# Mutating a minibinder against carbon monoxide dehydrogenase subunit G

The starting design was a helical, 94-residue minibinder that lay against carbon monoxide dehydrogenase subunit G using its second and fifth helices. All structures and effects on binding here were computed, not measured.

Target sequence: MKLQYTGQEQVSAPVSDVWTFIRDPRLVASCLPDVDTVDVHDDTHFDATVKVGIGPVRGKFKFKIELQPDPDAGRMTVKINGGGFGSVVDLAAGANIVDNGNATTTLDWGGEATMRGPVATVGGRVLDAQAQKLITQTFANMAAKLNAATPA

Starting design: GLSEEEQQEGLAELVKEMNEDEFQKLLEALSDPREGPKAVKRLYRRLAKKHKDDPKMKKALKFLKRMLKKFKTDPKAVKAFQRKLFAAAVKLNQ

Predicted starting complex, target first:
């Protein structure tokens, strides 16, 4: 099963603050909703266990996350591999980090996930809803943290 | 064999007897064709002891015993059971 996601987030912080934030795996991990554990290995690799729901089914997914910053291109790429419930999930995501020219930043993001195993049997609509909630909440948390850290 | 309705009834009863951790561990064991049947056999033994005289559980136990027998003769049955068990859990409160 293949799923695609796009979105935008407006951040009331300069692009330099956004880069300082997203290069820190501990800060990035802090934006994940419903995190059970985080284990940071280095500046670009961390593992996270996330509590998820698929309809009424509750459990945990374990993810390995690799951050691939490219500040010269104004782009961050993230690779996520993991699973739960005997299923495998692979996600490739990216964001263009756009300087608006007024000490604010636009995050223009997109990603694609593939899923194999039992979770794929419930159909795309159920999985889209859960993944979209997780992704949207993560970026909303990031924007909130960046907005709170920047004085007016 | 078992009808689609009978399979779904048996799976639903099994899901009701597991907490979230037990359910997740069973699904993960079912990804391994050697460990999956062992995990189902352990579940069968545990439920049989816990529900010795429960008529509703007797139906679910008969279903598990039939699935354990099927695992021995059908190499695809373990993964099929895994997928159907997860789907039943998702549908249980709908």
């Amino acid at each position: 099963m293949k799923l695609q996601y796009t979105g935008q987030e407006q951040v009331s912080a300069p692009v330099s603050d956004v880069w300082t934030f997203i290069r820190d795996p501990r800060l990035v991990a802090s934006c994940l909703p419903d995190v059970d554990t985080v284990d940071v290995h280095d500046d670009t690799h961390f593992d996270a266990t996330v509590k998820v729901g698929i309809g009424p089914v509750r459990g945990k997914f374990k993810f390995k996350i690799e951050l691939q910053p490219d500040p010269d291109a104004g782009r961050m790429t993230v690779k996520i591999n993991g699973g739960g419930f005997g299923s495998v999930v692979d996600l490739a995501a990216g964001a263009n980090i756009v300087d608006n020219g007024n000490a604010t930043t636009t995050l223009d993001w997109g990603g694609e996930a593939t899923m194999r195993g039992p979770v794929a049997t419930v159909g795309g609509r159920v999985l889209d809803a859960q993944a979209q909630k997780l992704i949207t909440q993560t970026f909303a948390n990031m924007a909130a943290k960046l907005n709170a850290a920047t004085p007016a | 064999g078992l009808s689609e309705e009978e399979q779904q009834e048996g799976l639903a009863e099994l899901v009701k007897e597991m907490n979230e951790d037990e359910f997740q561990k069973l699904l993960e064991a079912l990804s391994d064709p050697r460990e999956g049947p062992k995990a189902v056999k352990r579940l069968y033994r545990r439920l049989a002891k816990k529900h010795k005289d429960d008529p509703k559980m007797k139906k679910a136990l008969k279903f598990l015993k039939r699935m354990l027998k099927k695992f021995k003769t059908d190499p695809k049955a373990v993964k099929a059971f895994q997928r159907k068990l997860f789907a039943a859990a998702v549908k249980l409160n709908q």

From helix 2, Glu20 and Phe23 met the target's strand residues Arg58 and Val57, Leu27 touched its loop residue Phe85, and Gln24, Glu28 and Ser31 hydrogen-bonded to its backbone. From helix 5, Gln82, Arg83, Phe86 and Val90 faced the target helix spanning Pro118 to Val122. Each variant was compared with the parent sequence, the best design up to that point.

## 1. E20D, E28K and F86L

With E20D, E28K and F86L, the predicted interface was far worse than the parent's. No reliable pose emerged. The binder's Phe86 had touched target Ile54, Phe85, Pro118, Val119 and Val122, a hydrophobic patch that leucine may cover poorly, although the shortened acid and reversed charge could also have mattered.

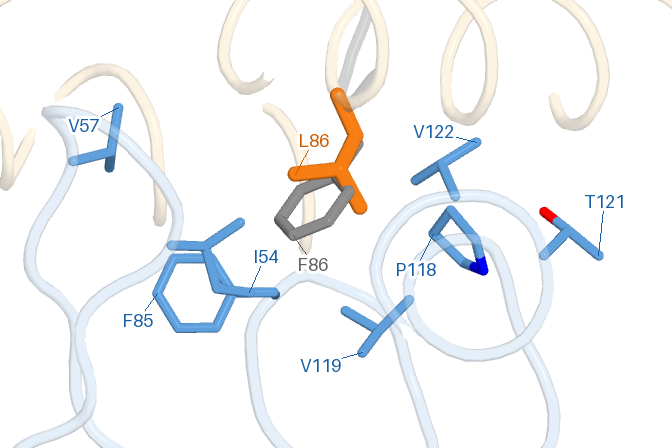
F86L near target Ile54, Phe85, Pro118 and Val122, with the old side chain gray, the new one orange and target residues blue. Here and below, any dashes link polar atoms that lie close in one sampled model; the text counts only contacts that most of the models share.

## 2. L27R and V90L

Once L27R and V90L were introduced, predicted affinity fell sharply. The binder's placement became uncertain. Arginine put a charge where leucine had lain against target Phe85, a plausible mismatch, while the second mutation enlarged a side chain already touching target Val122.

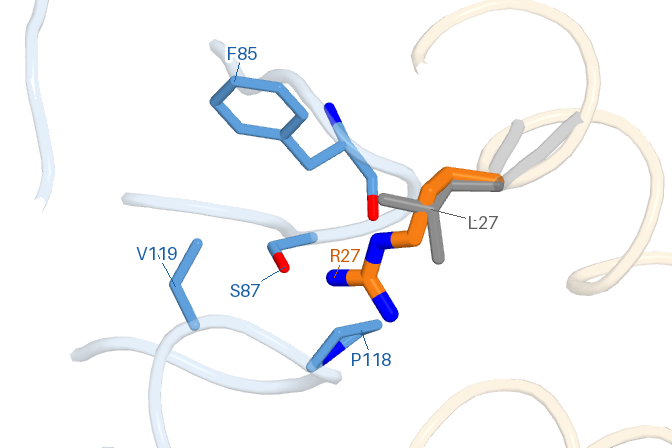
L27R, overlaid on the parent's pose, near target Phe85, Pro118 and Val119.

## 3. F23L and S31K

In silico, F23L with S31K lowered affinity. Leu23 only grazed target Val57, where phenylalanine had packed, and Lys31 rested against target Gly86 without serine's backbone hydrogen bond. The binder's Glu28 and Gln82 gained bonds to that glycine, but packing against target Phe85 and Thr121 thinned.

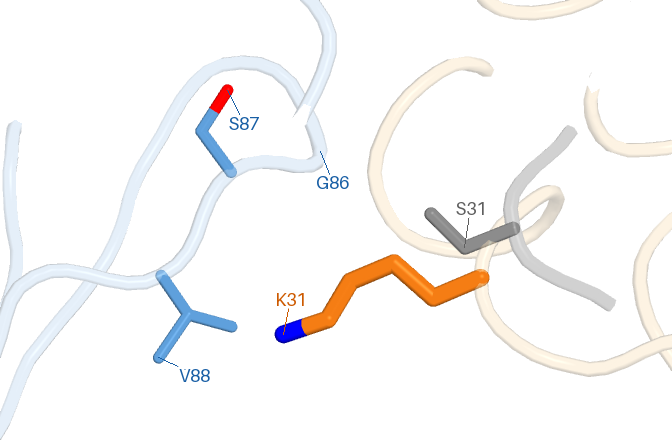
S31K near target Gly86, Ser87 and Val88.

## 4. F86V, A87Q and N93Y

Within the binder, F86V, A87Q and N93Y greatly decreased predicted affinity. The complex could not be modelled confidently. Valine lacks the reach of the aromatic ring it replaced, though the larger side chains introduced near target Thr121 and Pro56 may have contributed.

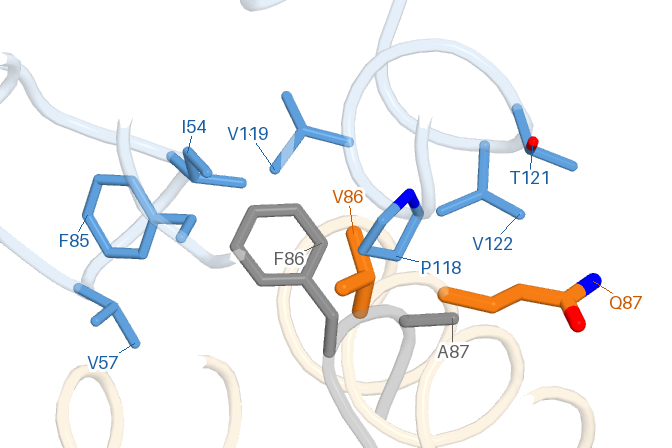
F86V and A87Q near target Ile54, Phe85, Thr121 and Val122.

## 5. E28T and A87H

The E28T/A87H variant was predicted to bind less strongly than the parent. Glu28 had packed against target Phe85 and bonded to its backbone; the shorter threonine merely brushed target Gly86. His87 found no lasting partner. The binder's Val90 gained target Pro56, but its Phe23 lost target Val57.

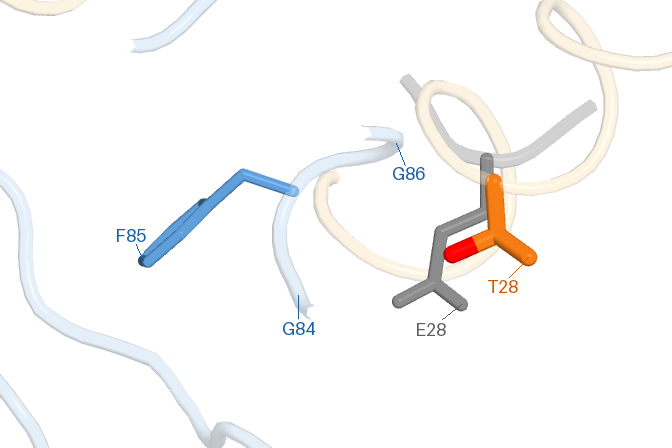
E28T near target Gly84, Phe85 and Gly86.

## 6. Q24E, A60V and Q82W

For Q24E, A60V and Q82W, the computed interface was much poorer than the parent's. No dependable pose remained. Gln24 had bonded to the backbone of target Lys60, and glutamate cannot donate a hydrogen bond as an amide can. Tryptophan also added bulk beside target Pro118, while binder position 60 had made no steady contact.

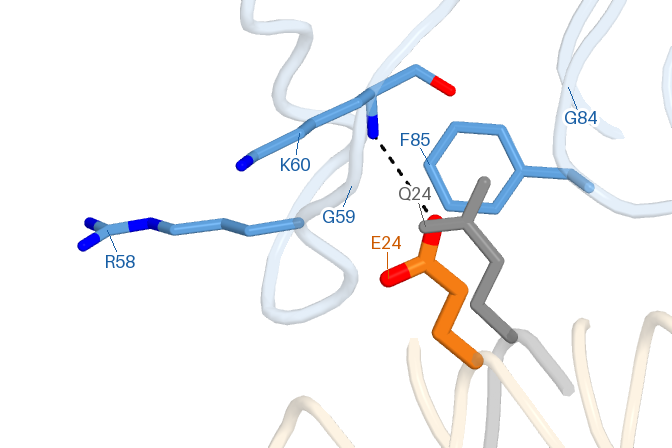
Q24E near target Gly59, Lys60 and Phe85.

## 7. Q24N and V90R

With Q24N and V90R in place, expected affinity dropped steeply. The docking was unresolved. Asparagine kept the amide but was one carbon shorter, perhaps too short for the target's Lys60 backbone, and arginine brought charge to a nonpolar contact with target Val122.

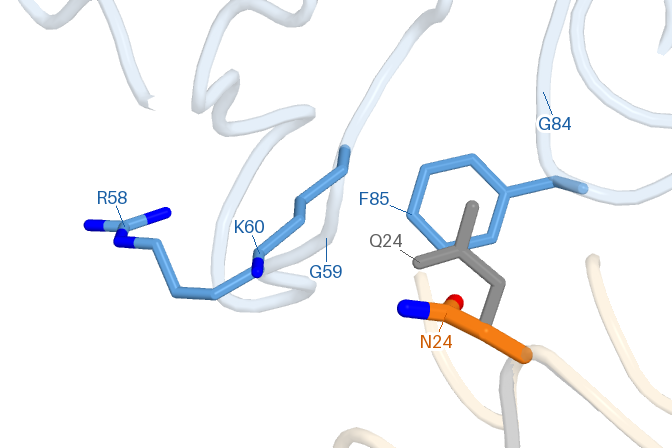
Q24N, overlaid on the parent's pose, near target Gly59, Lys60 and Phe85.

## 8. E28I, R83F and A89M

In silico, E28I, R83F and A89M weakened binding greatly. All three added hydrophobicity, yet no convincing pose resulted. Isoleucine could not reproduce glutamate's hydrogen bond to target Phe85, and the others reshaped the binder beside target Thr121, Pro56 and Val57.

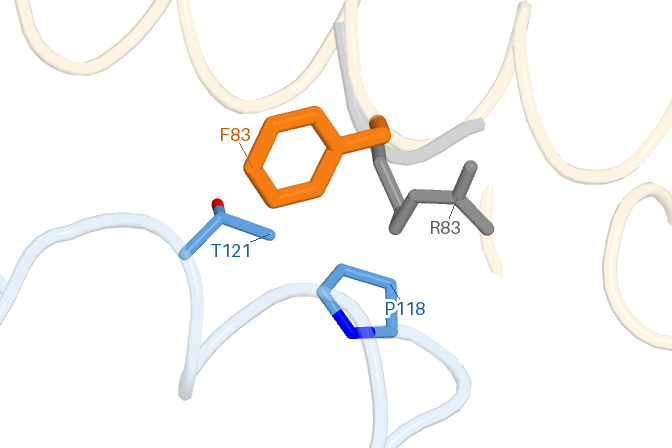
R83F, overlaid on the parent's pose, near target Pro118 and Thr121.

## 9. Q24A and L27V

Together, Q24A and L27V cut predicted affinity severely. The binder had no well-defined position. Both shortened side chains that had touched target Phe85, and alanine also gave up the bond to target Lys60, suggesting that this surface needed their reach.

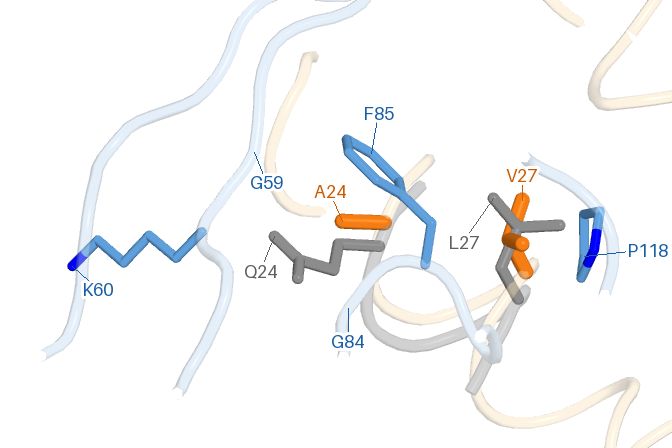
Q24A and L27V near target Lys60, Phe85 and Pro118.

## 10. E20W and Q82Y

The E20W/Q82Y variant was predicted to bind more strongly than the parent. Trp20 kept the contact with target Arg58 and added Val57; an indole ring suits both arginine's flat side chain and a nonpolar neighbor. Tyr82 kept target Pro118, added Val122 and bonded to the Phe85 backbone. The binder's Ser31 lost its hydrogen bond, and its Phe86 traded target Phe85 for Val57. Neither mutation could be credited alone, and both entered the parent sequence.

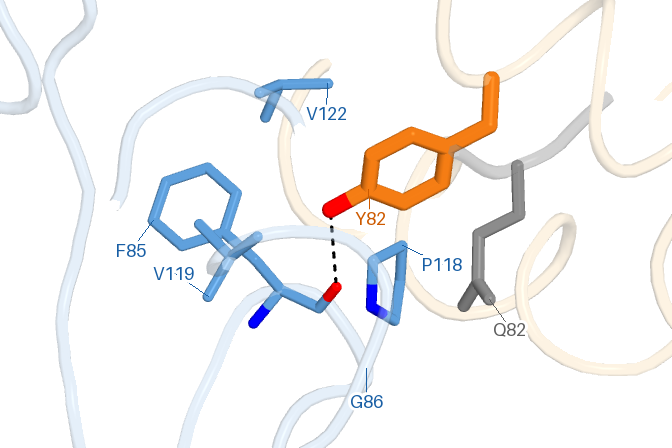
Q82Y near target Phe85, Gly86, Pro118 and Val122.

## 11. F86R and V90W

With F86R and V90W, the modelled interface was far worse than that of the new parent. No trustworthy pose was found. Arginine replaced a ring lying against target Ile54, Val57 and Val122, poor partners for a charge, and tryptophan may have crowded the space near target Pro56.

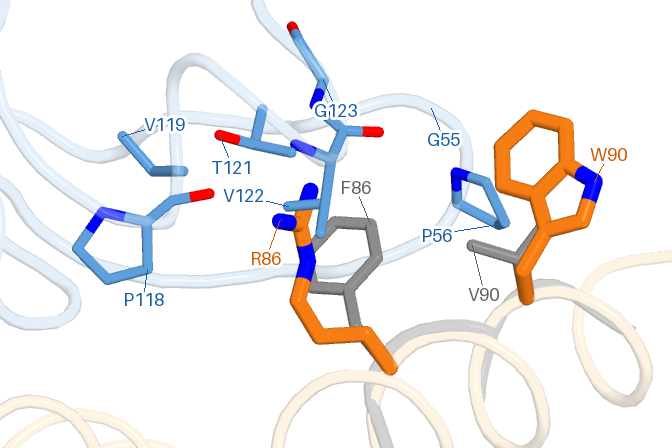
F86R and V90W, overlaid on the parent's pose, near target Pro56, Pro118 and Val122.

## 12. E28Q and F86T

Once E28Q and F86T were made, computed affinity was much lower. The binding arrangement became uncertain. Glutamine preserved glutamate's length beside target Phe85 but removed its charge, while small, polar threonine probably left the target's hydrophobic patch poorly covered.

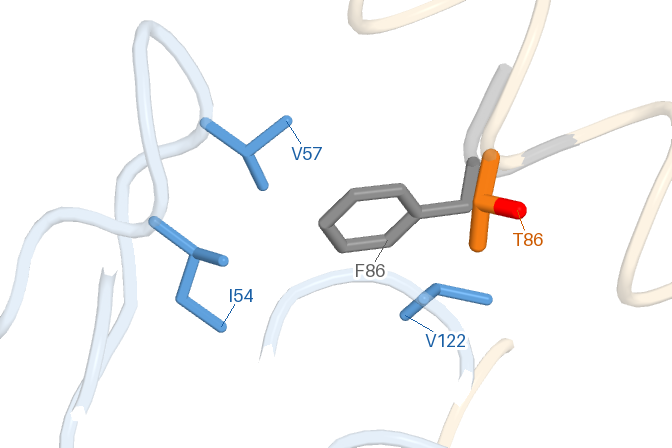
F86T, overlaid on the parent's pose, near target Ile54, Val57 and Val122.

## 13. Y82H and F86M

In silico, Y82H with F86M reduced affinity markedly. Again, no pose was reliable. Histidine lacked the hydroxyl that presumably bonded to the target's Phe85 backbone. Methionine stayed nonpolar but offered no flat ring, hinting that shape mattered at binder position 86.

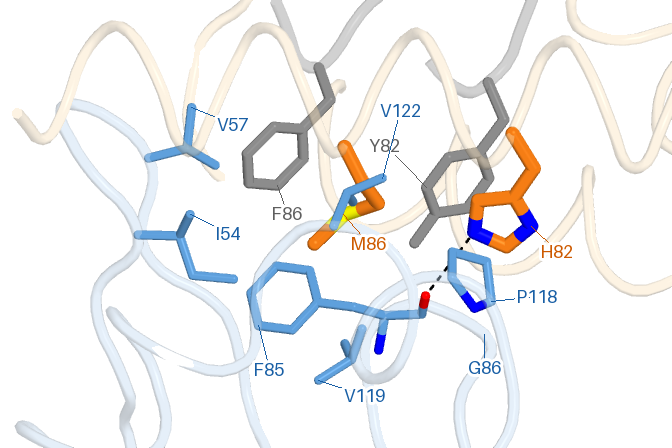
F86M and Y82H near target Ile54, Val57, Phe85, Pro118 and Val122.

## 14. F23I and E28K

Within the binder, F23I and E28K caused a large predicted loss of affinity. Their new contacts could not be established. Isoleucine removed the ring beside target Val57, and lysine could not accept a backbone hydrogen bond from target Phe85 as glutamate probably had.

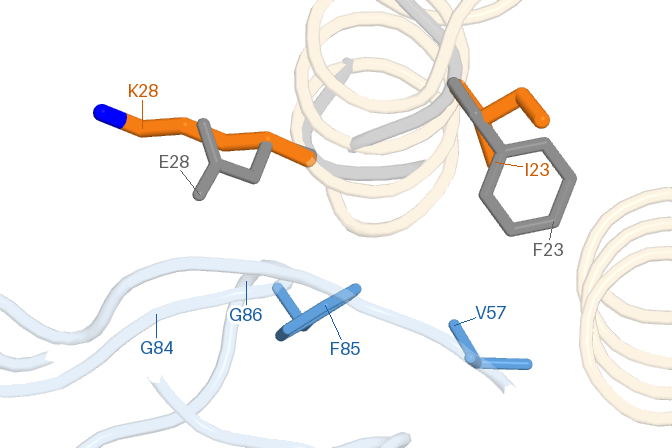
E28K and F23I, overlaid on the parent's pose, near target Val57, Phe85 and Gly86.

## 15. L27V, S31F and A89S

The L27V/S31F/A89S variant was expected to bind far less strongly than the parent. It had no settled pose. Valine shortened the side chain facing target Phe85, phenylalanine may have crowded target Gly86 and Pro118, and serine added polarity beside target Val57.

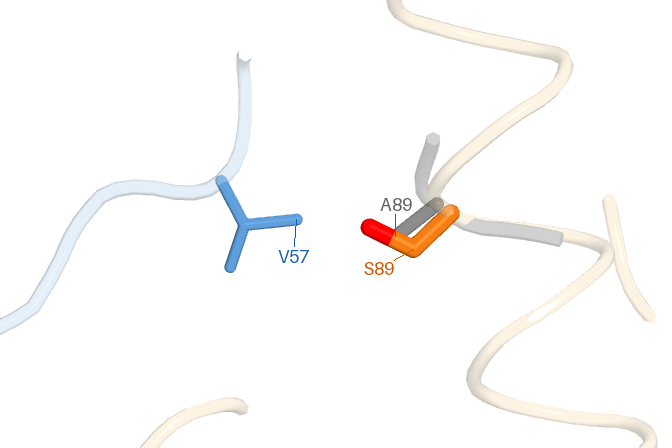
A89S, overlaid on the parent's pose, near target Val57.

## 16. F23W and E28K

For F23W and E28K, the predicted interface fell far below the parent's. The binder could not be placed with confidence. Tryptophan retained aromatic character beside target Val57, but its effect was inseparable from that of E28K, shared with two earlier variants that fared similarly.

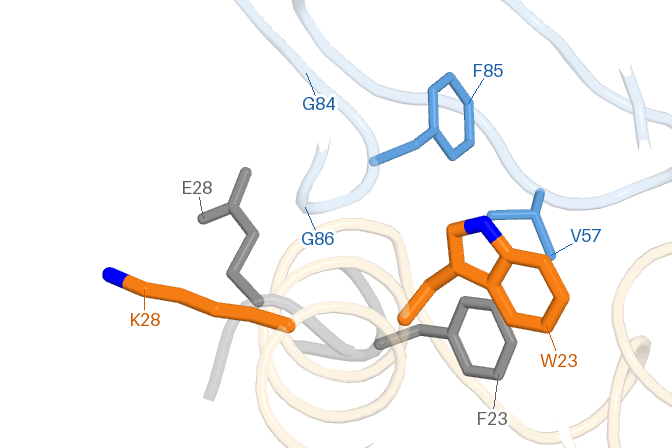
E28K and F23W near target Val57, Gly84, Phe85 and Gly86.

## 17. G10L, L11K and Y82Q

Once G10L, L11K and Y82Q were in the sequence, predicted affinity was higher. Restored Gln82 touched only target Pro118, giving up tyrosine's hydrogen bond. Binder positions 10 and 11, in helix 1, made no steady target contact before or after. Elsewhere, the binder's Phe23, Leu27 and Arg83 gained target Phe85, Pro118 and Thr121, respectively, while contacts with target Val57, Gly59 and Gly86 thinned. These exchanges did not clearly explain the gain; replacing glycine may have steadied helix 1. All three mutations were retained.

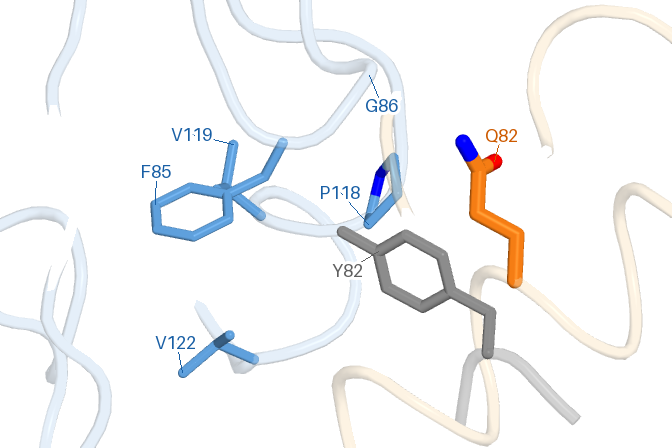
Y82Q near target Phe85, Gly86, Pro118 and Val122.

## The resulting design and its target

Variant 17 was best overall, with a confidently modelled interface and far better predicted binding than the start. Its net mutations were G10L, L11K and E20W.

Final design: GLSEEEQQELKAELVKEMNWDEFQKLLEALSDPREGPKAVKRLYRRLAKKHKDDPKMKKALKFLKRMLKKFKTDPKAVKAFQRKLFAAAVKLNQ

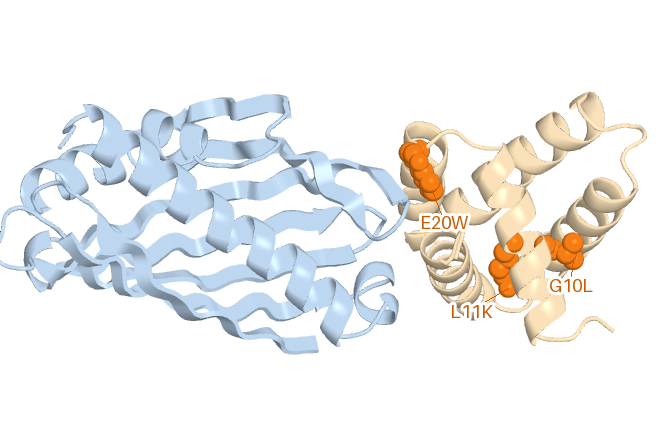
The final complex, with the target pale blue, the binder pale orange and side chains differing from the start as orange spheres.

The predictions favored broad nonpolar coverage, with the caveat that no mutation was tested alone. The binder's Phe86 spanned target Ile54, Phe85, Pro118, Val119 and Val122, and every variant replacing it fared far worse. Binder Phe23 and Leu27 converged on target Phe85, compact Val90 met target Val122, and a large aromatic at position 20 covered target Pro56, Val57 and Arg58.

Among polar binder residues, the predictions favored Gln24 and Glu28, whose length and chemistry allowed hydrogen bonds to the target's Lys60 and Phe85 backbones. Gln82 sufficed beside target Pro118, with Arg83 against target Thr121. They argued against shortening these anchors, reversing the charge at binder position 28, enlarging position 90, or putting charge at positions 27 and 86, where the target presented hydrophobic side chains.